# Shaping a nanobody against ribosomal protein uS8

A leucine flanked by glycines sits in a surface loop of small ribosomal subunit protein uS8 from a candidate division WOR-3 bacterium. Charged and aromatic side chains lie nearby, and this patch is the target site for a 122-residue nanobody. Every structure and outcome described here comes from computation, and none has been measured.

Target sequence: MDAFADFLTRIRNGFRIRQREVSAPYARMKYELARVLLEEGFISNFQVEGEGHHKRIIISLKYDEDGASVIRGIEMISRQSRRLHVGVDQIPKVIGGLGVAVLTTSRGVMTDRDARRKRVGGEPICKVW

Starting nanobody: QVQLQESGGGLVQAGGSLRLSCAASGRTSSLFAMGWFRQAPGKEREFVAAVALSIRRSYNADSVKGRFTISRDNAKNTVSLQMNSLKPEDTAVYYCAANKGPDMDVGSVGYWGQGTQVTVSS

A model of the two together, with the target as the first chain:
Amino acid sequence: MDAFADFLTRIRNGFRIRQREVSAPYARMKYELARVLLEEGFISNFQVEGEGHHKRIIISLKYDEDGASVIRGIEMISRQSRRLHVGVDQIPKVIGGLGVAVLTTSRGVMTDRDARRKRVGGEPICKVW
Amino acid sequence: QVQLQESGGGLVQAGGSLRLSCAASGRTSSLFAMGWFRQAPGKEREFVAAVALSIRRSYNADSVKGRFTISRDNAKNTVSLQMNSLKPEDTAVYYCAANKGPDMDVGSVGYWGQGTQVTVSS
């Protein structure tokens, strides 16, 4: 949990100072978030480099033609809020607003939109906008 | 500061259509979302529709779903609301709204336009 929060902070700090890339030690949850961010168009790429204890995930941050970060914000959803399992009908109206909520589900890590489409509920972990 | 300028309001018969437009000017680079609210006489201002400016996400209130479509125009920082199958209960002042964050409830909106009147006659 602290490692996941650290990852979000690295991403946030990175785009605030306009870095091209940020990196963090590898973890499955970070990989799954990166995949969702790429699919939704928030980042331009990600890679996994190294092996064993040196394995890292590398995020290529994305900026628009005016130089502004495509990600405007990225936040953990609080531990109390994350314990609230949300049903399918609650996902798009409550958690993400116009942003993207990312959930852990029995079917894997996915967006609020994908969870609704697949008719699965889950635990929200962060929102991105 | 961000300024929002609405256009396109007017009088229309029930069943008709109108298209509202809103252009944002000023320090617009930090905006994430733009949208529309409306306020009928004697009622609270209510959400109508909103769209994200940098990702393909939009959201309509249930009361206008299927009838109203929000879109981003070719011009950056301009959004439009296409209103079809208009009903007398759609009569209201329509306000453009913008925000730096993803939430577009009344308390979260960062910037408001001056409003444009839409009147739907029976």

Residues are numbered sequentially along each chain, without an antibody numbering scheme. Mutations are always in the nanobody. Each variant is built on and compared with the parent, the best design so far, and its mutations carry forward only if it becomes the new parent.

## CDR2 and its neighbouring loops

Is I55V with Y59Q bad news for predicted binding? No, it is neutral news, and the parent stays. In CDR2, V55 rests on the target's F42 just as isoleucine does. Y59 lies against the target's K93 and L98, whereas glutamine keeps L98, leaves K93 and hydrogen-bonds to the backbone of G97. The new polar contact may offset the lost packing.

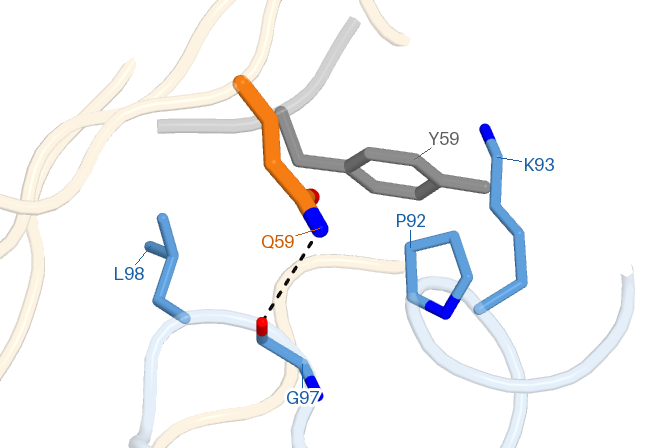
Y59Q beside target residues K93, G97 and L98, with the old side chain gray, the new one orange and the target's residues blue, as in all close-ups. Only one of the repeated predictions is pictured each time, with dashes for its possible hydrogen bonds; the description keeps to bonds found in a majority of the models.

Does the V51Y and D103S variant lose or gain predicted affinity? It loses a great deal, and cannot be placed reliably on the target. In the parent, V51 of CDR2 only grazes the target's L98, while D103 of CDR3 forms a salt bridge with the target's K127. The bulky tyrosine may disturb CDR2, and serine removes the charge, but their effects cannot be separated.

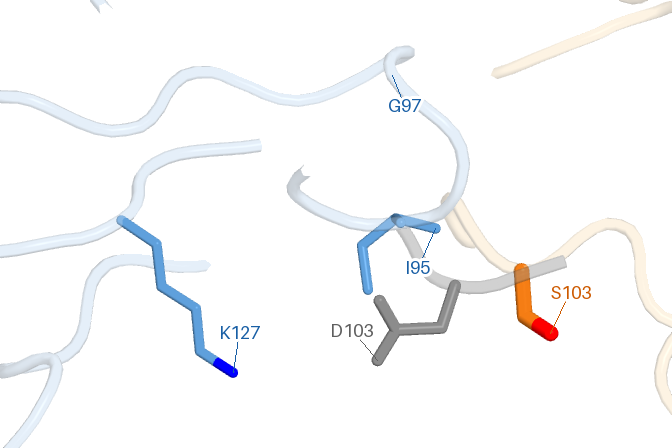
D103S with target residues I95, G97 and K127.

Is F32I with A52Y a predicted upgrade? No, it is a steep downgrade, with no trustworthy bound structure. The parent's F32, in CDR1, spreads its ring across the target's R72, L98, G99 and W129, and A52 in CDR2 sits just within reach of L98. Isoleucine lacks that flat face and tyrosine needs far more room than alanine, so either could spoil the fit.

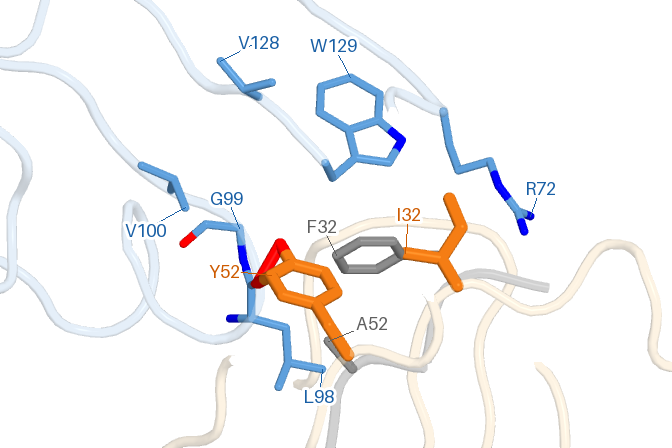
F32I and A52Y with target residues R72, L98, G99 and W129.

Is S54N with Y59S expected to enhance or reduce affinity? It is expected to enhance it, and this variant becomes the parent. S54 in CDR2 hardly reaches the target's V70, but asparagine packs against it and hydrogen-bonds to its backbone. S59 trades tyrosine's packing on K93 and L98 for a hydrogen bond to the target's G96 backbone. Short polar side chains plausibly suit such exposed backbone.

The whole nanobody also shifts. Its S30 and L31 gain backbone hydrogen bonds to the target's R72, and F32 exchanges G99 for I95. Its P102 loses a backbone bond with L98 and its contact with W129. Neither mutation can be credited alone.

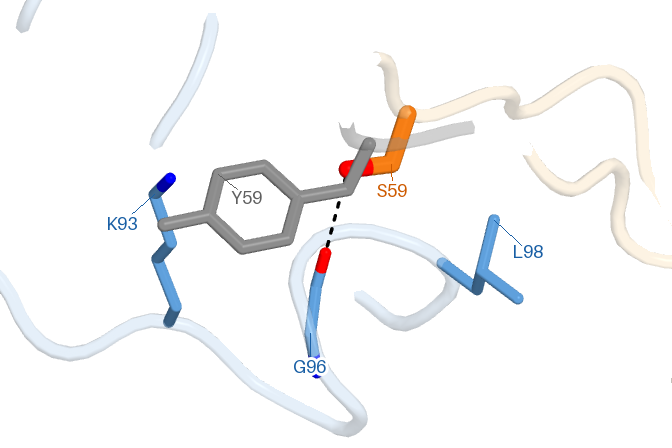
Y59S with target residues K93, G96 and L98.

Is I55R with S58K favourable or unfavourable for modelled binding? It is strongly unfavourable. R55 keeps isoleucine's contact with the target's F42 and adds a salt bridge and a hydrogen bond to E40. However, the nanobody's R57 loses its own salt bridge to E40, which suggests that the arginines compete. K58, like serine, only skims the target's G97, L98 and R113, and may bring unwelcome positive charge near that arginine.

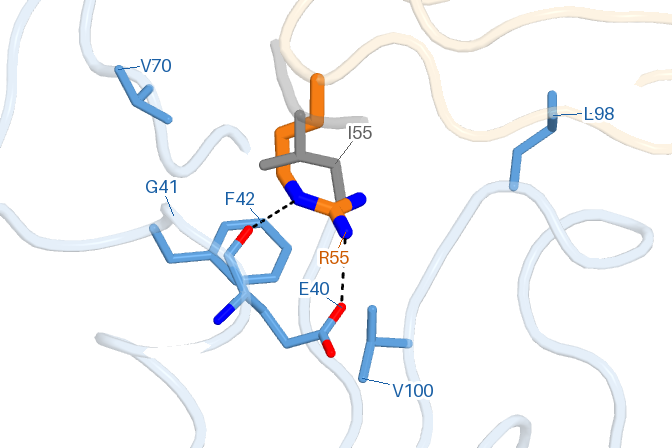
I55R with target residues E40, F42 and V70.

## The edges and centre of the site

Is S29G with D103E bad news for predicted binding? No, it is good news: binding rises, and this is the new parent. S29 in CDR1 brushes the target's D66, A68 and R72, and glycine brushes only D66. Position 103 has no lasting target contact in the shifted pose, either as aspartate or as glutamate. The contacts do not explain the gain.

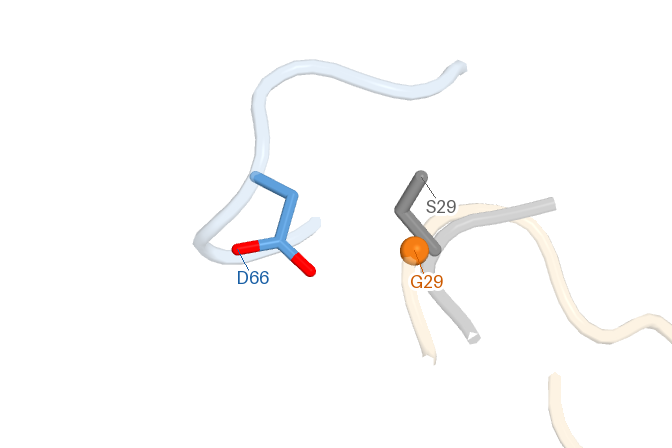
S29G near target residue D66.

Does the A50P and A52V variant lose or gain predicted affinity? It loses heavily, and no dependable pose emerges. Both alanines face the target's L98, with A50 packed against it and A52 at the fringe. Proline restricts the backbone and removes an amide hydrogen, while valine adds branched bulk. Together they may distort the surface that receives the leucine.

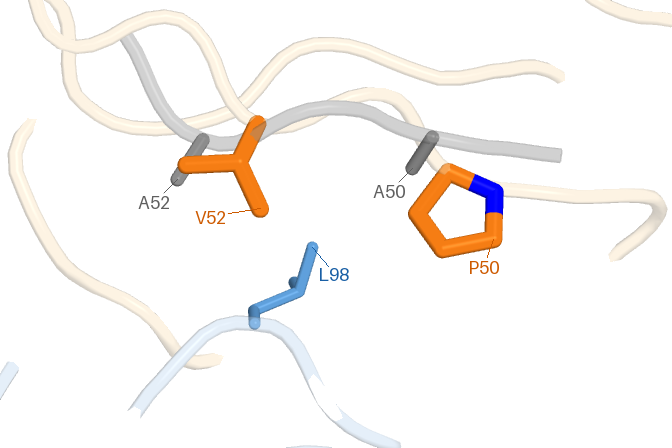
A50P and A52V with target residue L98.

Is F32I with P102F a predicted upgrade? No, it is a downgrade. Of the target's R72, I95, L98 and W129, all touched by F32, isoleucine retains only R72. In CDR3, F102 extends proline's contact with I95 to include R72 and W129, while the nanobody's S30 and L31 lose their backbone bonds to R72. A ring supplied from CDR3 appears to be a poor substitute for the one in CDR1.

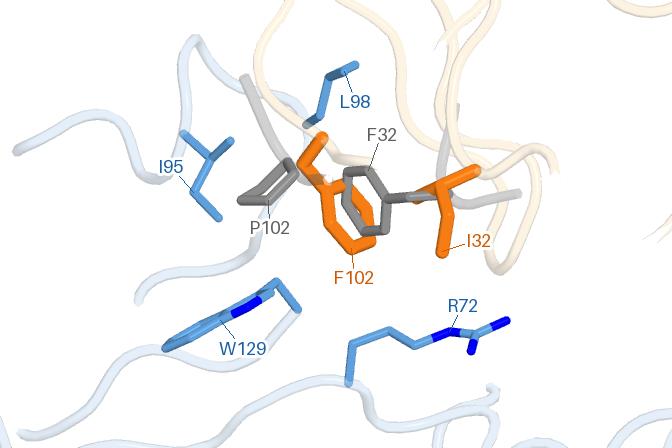
P102F and F32I with target residues R72, I95, L98 and W129.

## The charged patch and the glycine-rich loop

Is S30T with R57A expected to enhance or reduce affinity? It is expected to reduce it sharply. R57 in CDR2 forms salt bridges with the target's E40 and D112, hydrogen-bonds to the G99 backbone, and packs against L98, V100 and R113. Alanine keeps only L98. T30 also loses serine's backbone bond to the target's R72. The stripped arginine network is a likely cause, though threonine may contribute.

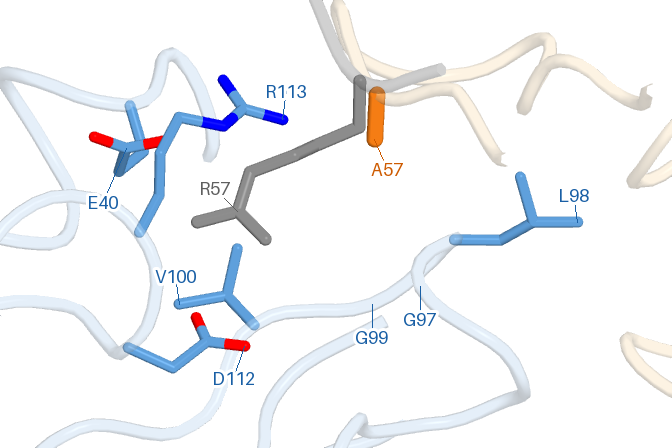
R57A with target residues E40, L98, G99, V100, D112 and R113.

Is V51I with S59K favourable or unfavourable for modelled binding? It is unfavourable. I51 stays as marginal to the target's L98 as valine is, while K59 gives up serine's bond to G96 and only grazes L98. CDR3 regains contacts with the target's L98, W129 and K127, but the S30 bond to R72 and the packing of F32 on I95 and N54 on V70 disappear. Lysine may fit poorly where serine meets the loop.

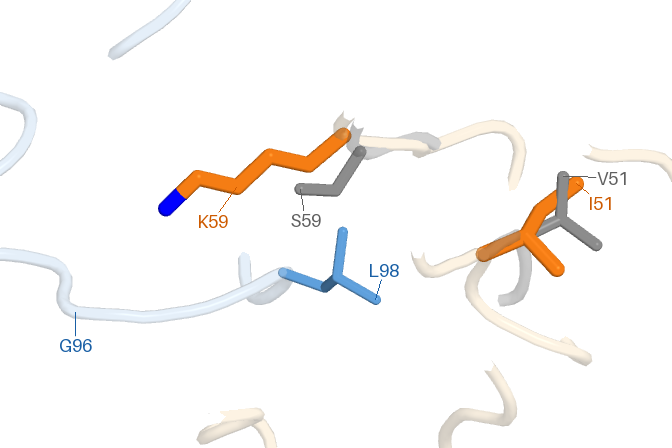
S59K and V51I with target residues G96 and L98.

Is F32Y bad news for predicted binding? No, it makes little difference, and F32 is kept. Tyrosine still lies against the target's R72, L98 and W129, although it loses I95. The shared aromatic ring seems to do the work, with no evident benefit from the hydroxyl.

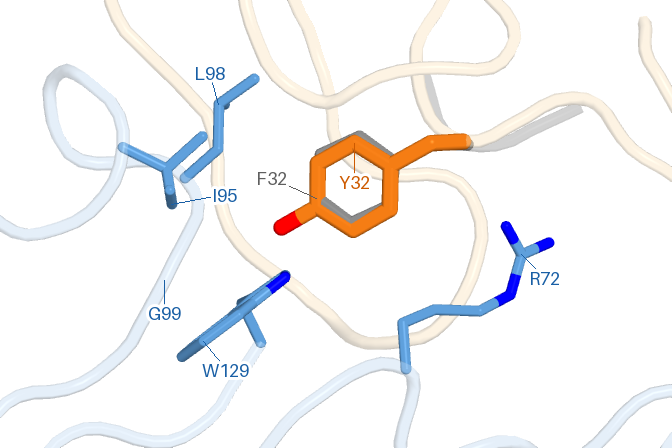
F32Y with target residues R72, I95, L98 and W129.

Does the I55L and S59I variant lose or gain predicted affinity? It loses a lot. L55 preserves the packing on the target's F42. I59 packs on G97 and L98 but cannot make serine's side-chain hydrogen bond to G96. As in the S59K variant, CDR3 picks up the target's W129 and K127 while S30, F32 and N54 each give up contact. That repeat points toward position 59, without clearing the leucine.

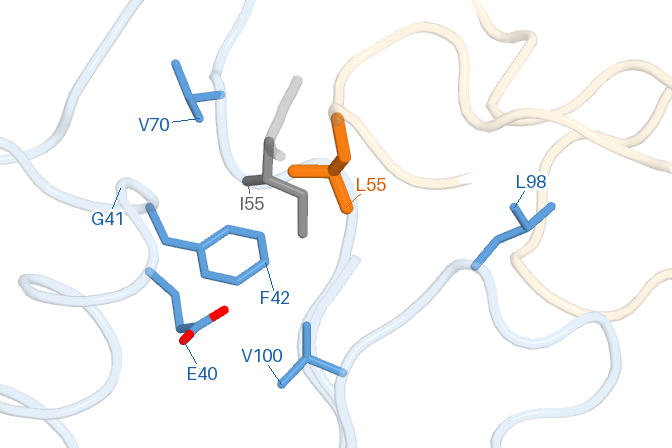
I55L with target residues E40, F42 and V70.

Is R57K a predicted upgrade? No, it is a downgrade. Lysine still packs on the target's L98 and V100, but loses the salt bridges to E40 and D112, the bond to G99 and the packing on R113. New contact between the nanobody's A52 and L98 does not make up for this. Positive charge alone is apparently insufficient, probably because arginine's longer, flat guanidinium end can engage several partners at once.

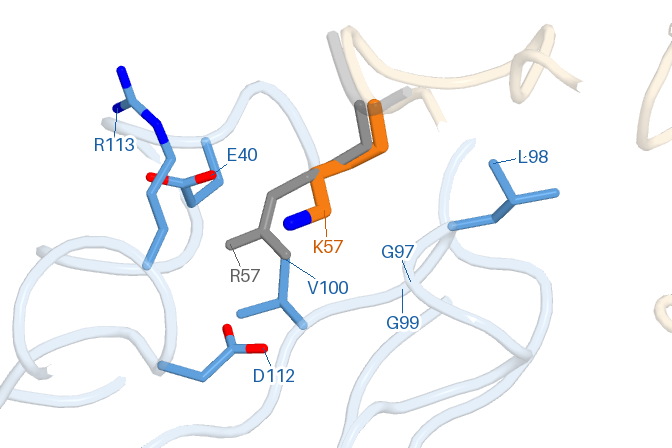
R57K with target residues E40, L98, V100 and D112.

Is A33Y with R57D expected to enhance or reduce affinity? It is expected to reduce it. Y33 in CDR1 packs on the target's L98, which alanine hardly reaches. D57 keeps contact with L98 and G99 and forms a salt bridge with the target's R113, whose charge opposes having another arginine close by. But the links to E40, D112 and V100 vanish, as does the S30 bond to R72. Pairing with R113 seems a poor trade for the acidic partners.

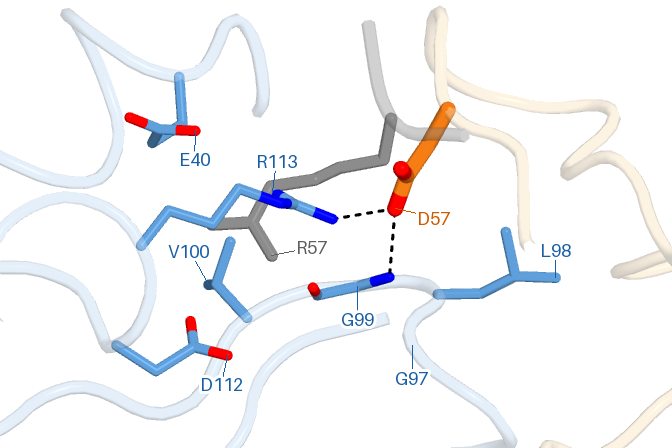
R57D with target residues E40, G99, D112 and R113.

## Around the target's R72 and I95

Is A52V with P102W favourable or unfavourable for modelled binding? It is unfavourable. V52 packs more closely on the target's L98 than alanine does, and W102 reaches beyond I95 to R72, L98, G99 and W129. The nanobody's R56 also engages the target's E40. Yet S30 and L31 lose their bonds to R72, and F32 leaves I95. As with phenylalanine, a large ring at 102 may push CDR1 aside.

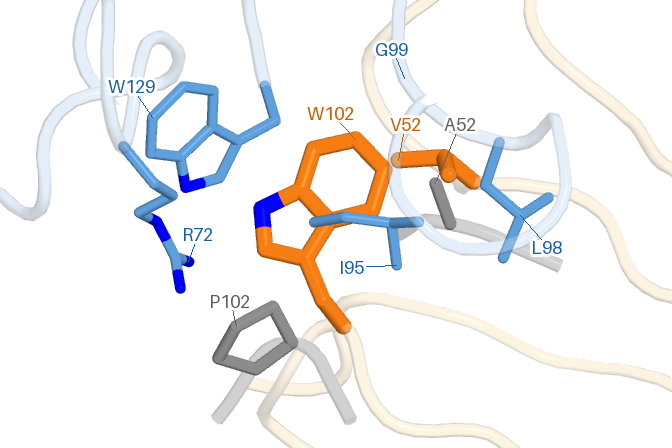
P102W and A52V with target residues R72, I95, L98 and W129.

Is S30L with S59G bad news for predicted binding? Yes, binding suffers badly. L30 only brushes the target's R72, where serine makes a backbone hydrogen bond. G59 has no hydroxyl to offer the target's G96 and just skims L98. Smallness alone may not suffice at 59, although the leucine could also account for the loss.

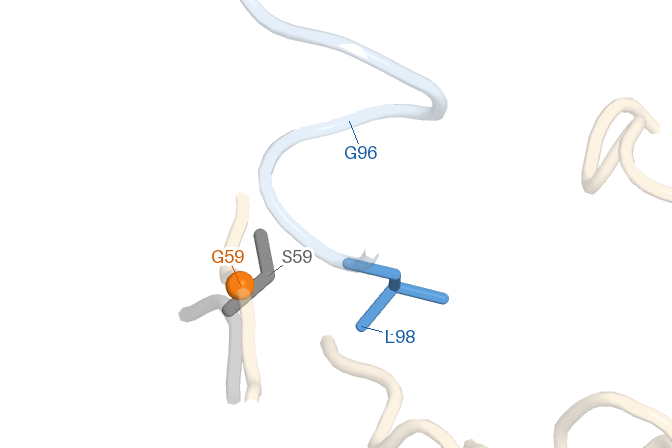
S59G with target residues G96 and L98.

Does the S30I variant lose or gain predicted affinity? It loses a great deal. Isoleucine drops the backbone bond to the target's R72 and makes no stable contact of its own, while the nanobody's S58 gains a backbone bond to R113. This mutation stands alone and agrees with the threonine and leucine variants. A larger, branched side chain at 30 may alter how CDR1 sits.

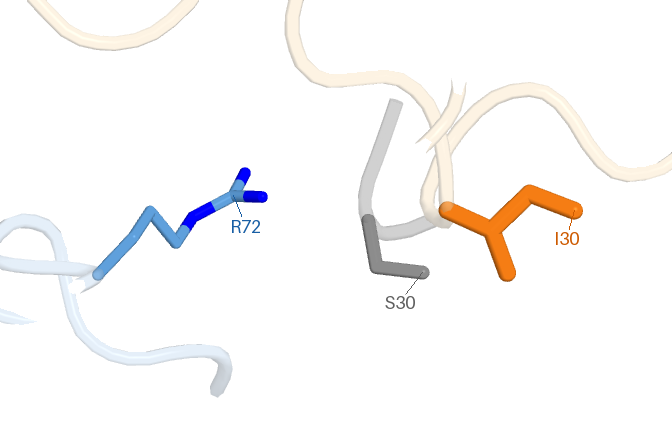
S30I near target residue R72.

Is P102G a predicted upgrade? Yes, it is an upgrade, and it becomes the parent. Glycine itself retains only a faint touch of proline's packing on the target's I95, but the neighbouring E103 now settles against I95 and G96. Removing the rigid ring probably lets CDR3 adjust. The S30 bond to R72 is lost here too, so that bond alone is unlikely to explain the preference for serine at 30.

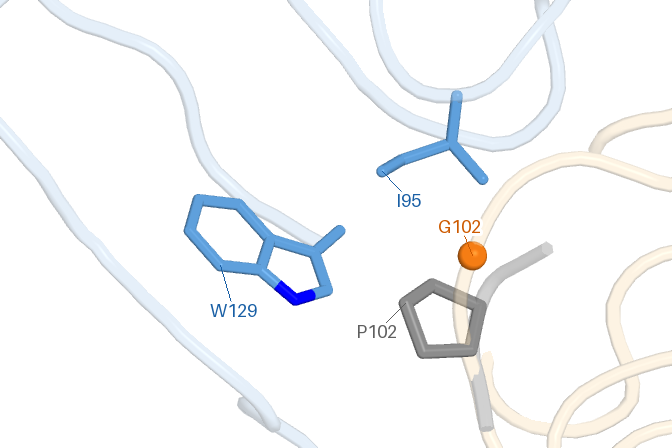
P102G with target residues I95 and W129.

## The whole interface

The best design overall carries S29G, S54N, Y59S, P102G and D103E. It is predicted to bind far better than the starting nanobody, with a confidently modelled interface.

Final nanobody: QVQLQESGGGLVQAGGSLRLSCAASGRTGSLFAMGWFRQAPGKEREFVAAVALNIRRSSNADSVKGRFTISRDNAKNTVSLQMNSLKPEDTAVYYCAANKGGEMDVGSVGYWGQGTQVTVSS

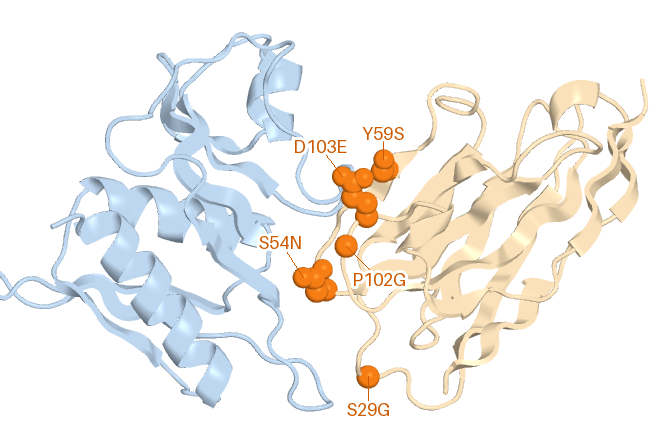
The final complex, with the target pale blue, the nanobody pale orange and the side chains that differ from the start as orange spheres.

The predictions favour an interface built around the target's L98. Nanobody position 57 calls for arginine, which reaches the target's E40, D112 and G99. Position 32 suits an aromatic ring, phenylalanine or tyrosine, against R72, L98 and W129. A hydrophobic residue at 55 covers F42, and the L31 backbone holds R72.

Short polar side chains are favoured toward the target's backbone, with N54 at V70 and S59 at G96, although these are introduced only as a pair. Position 30 does best as serine, and glycine at 102 lets E103 lie against the target's I95 and G96.

The predictions argue against replacing R57 or enlarging position 30. With less certainty, because the mutations come in pairs, they also disfavour extra bulk at 50 to 52, large rings at 102, added positive charge at 55 and 58, and lysine, isoleucine or glycine at 59. Added contacts tend not to pay when they displace existing ones.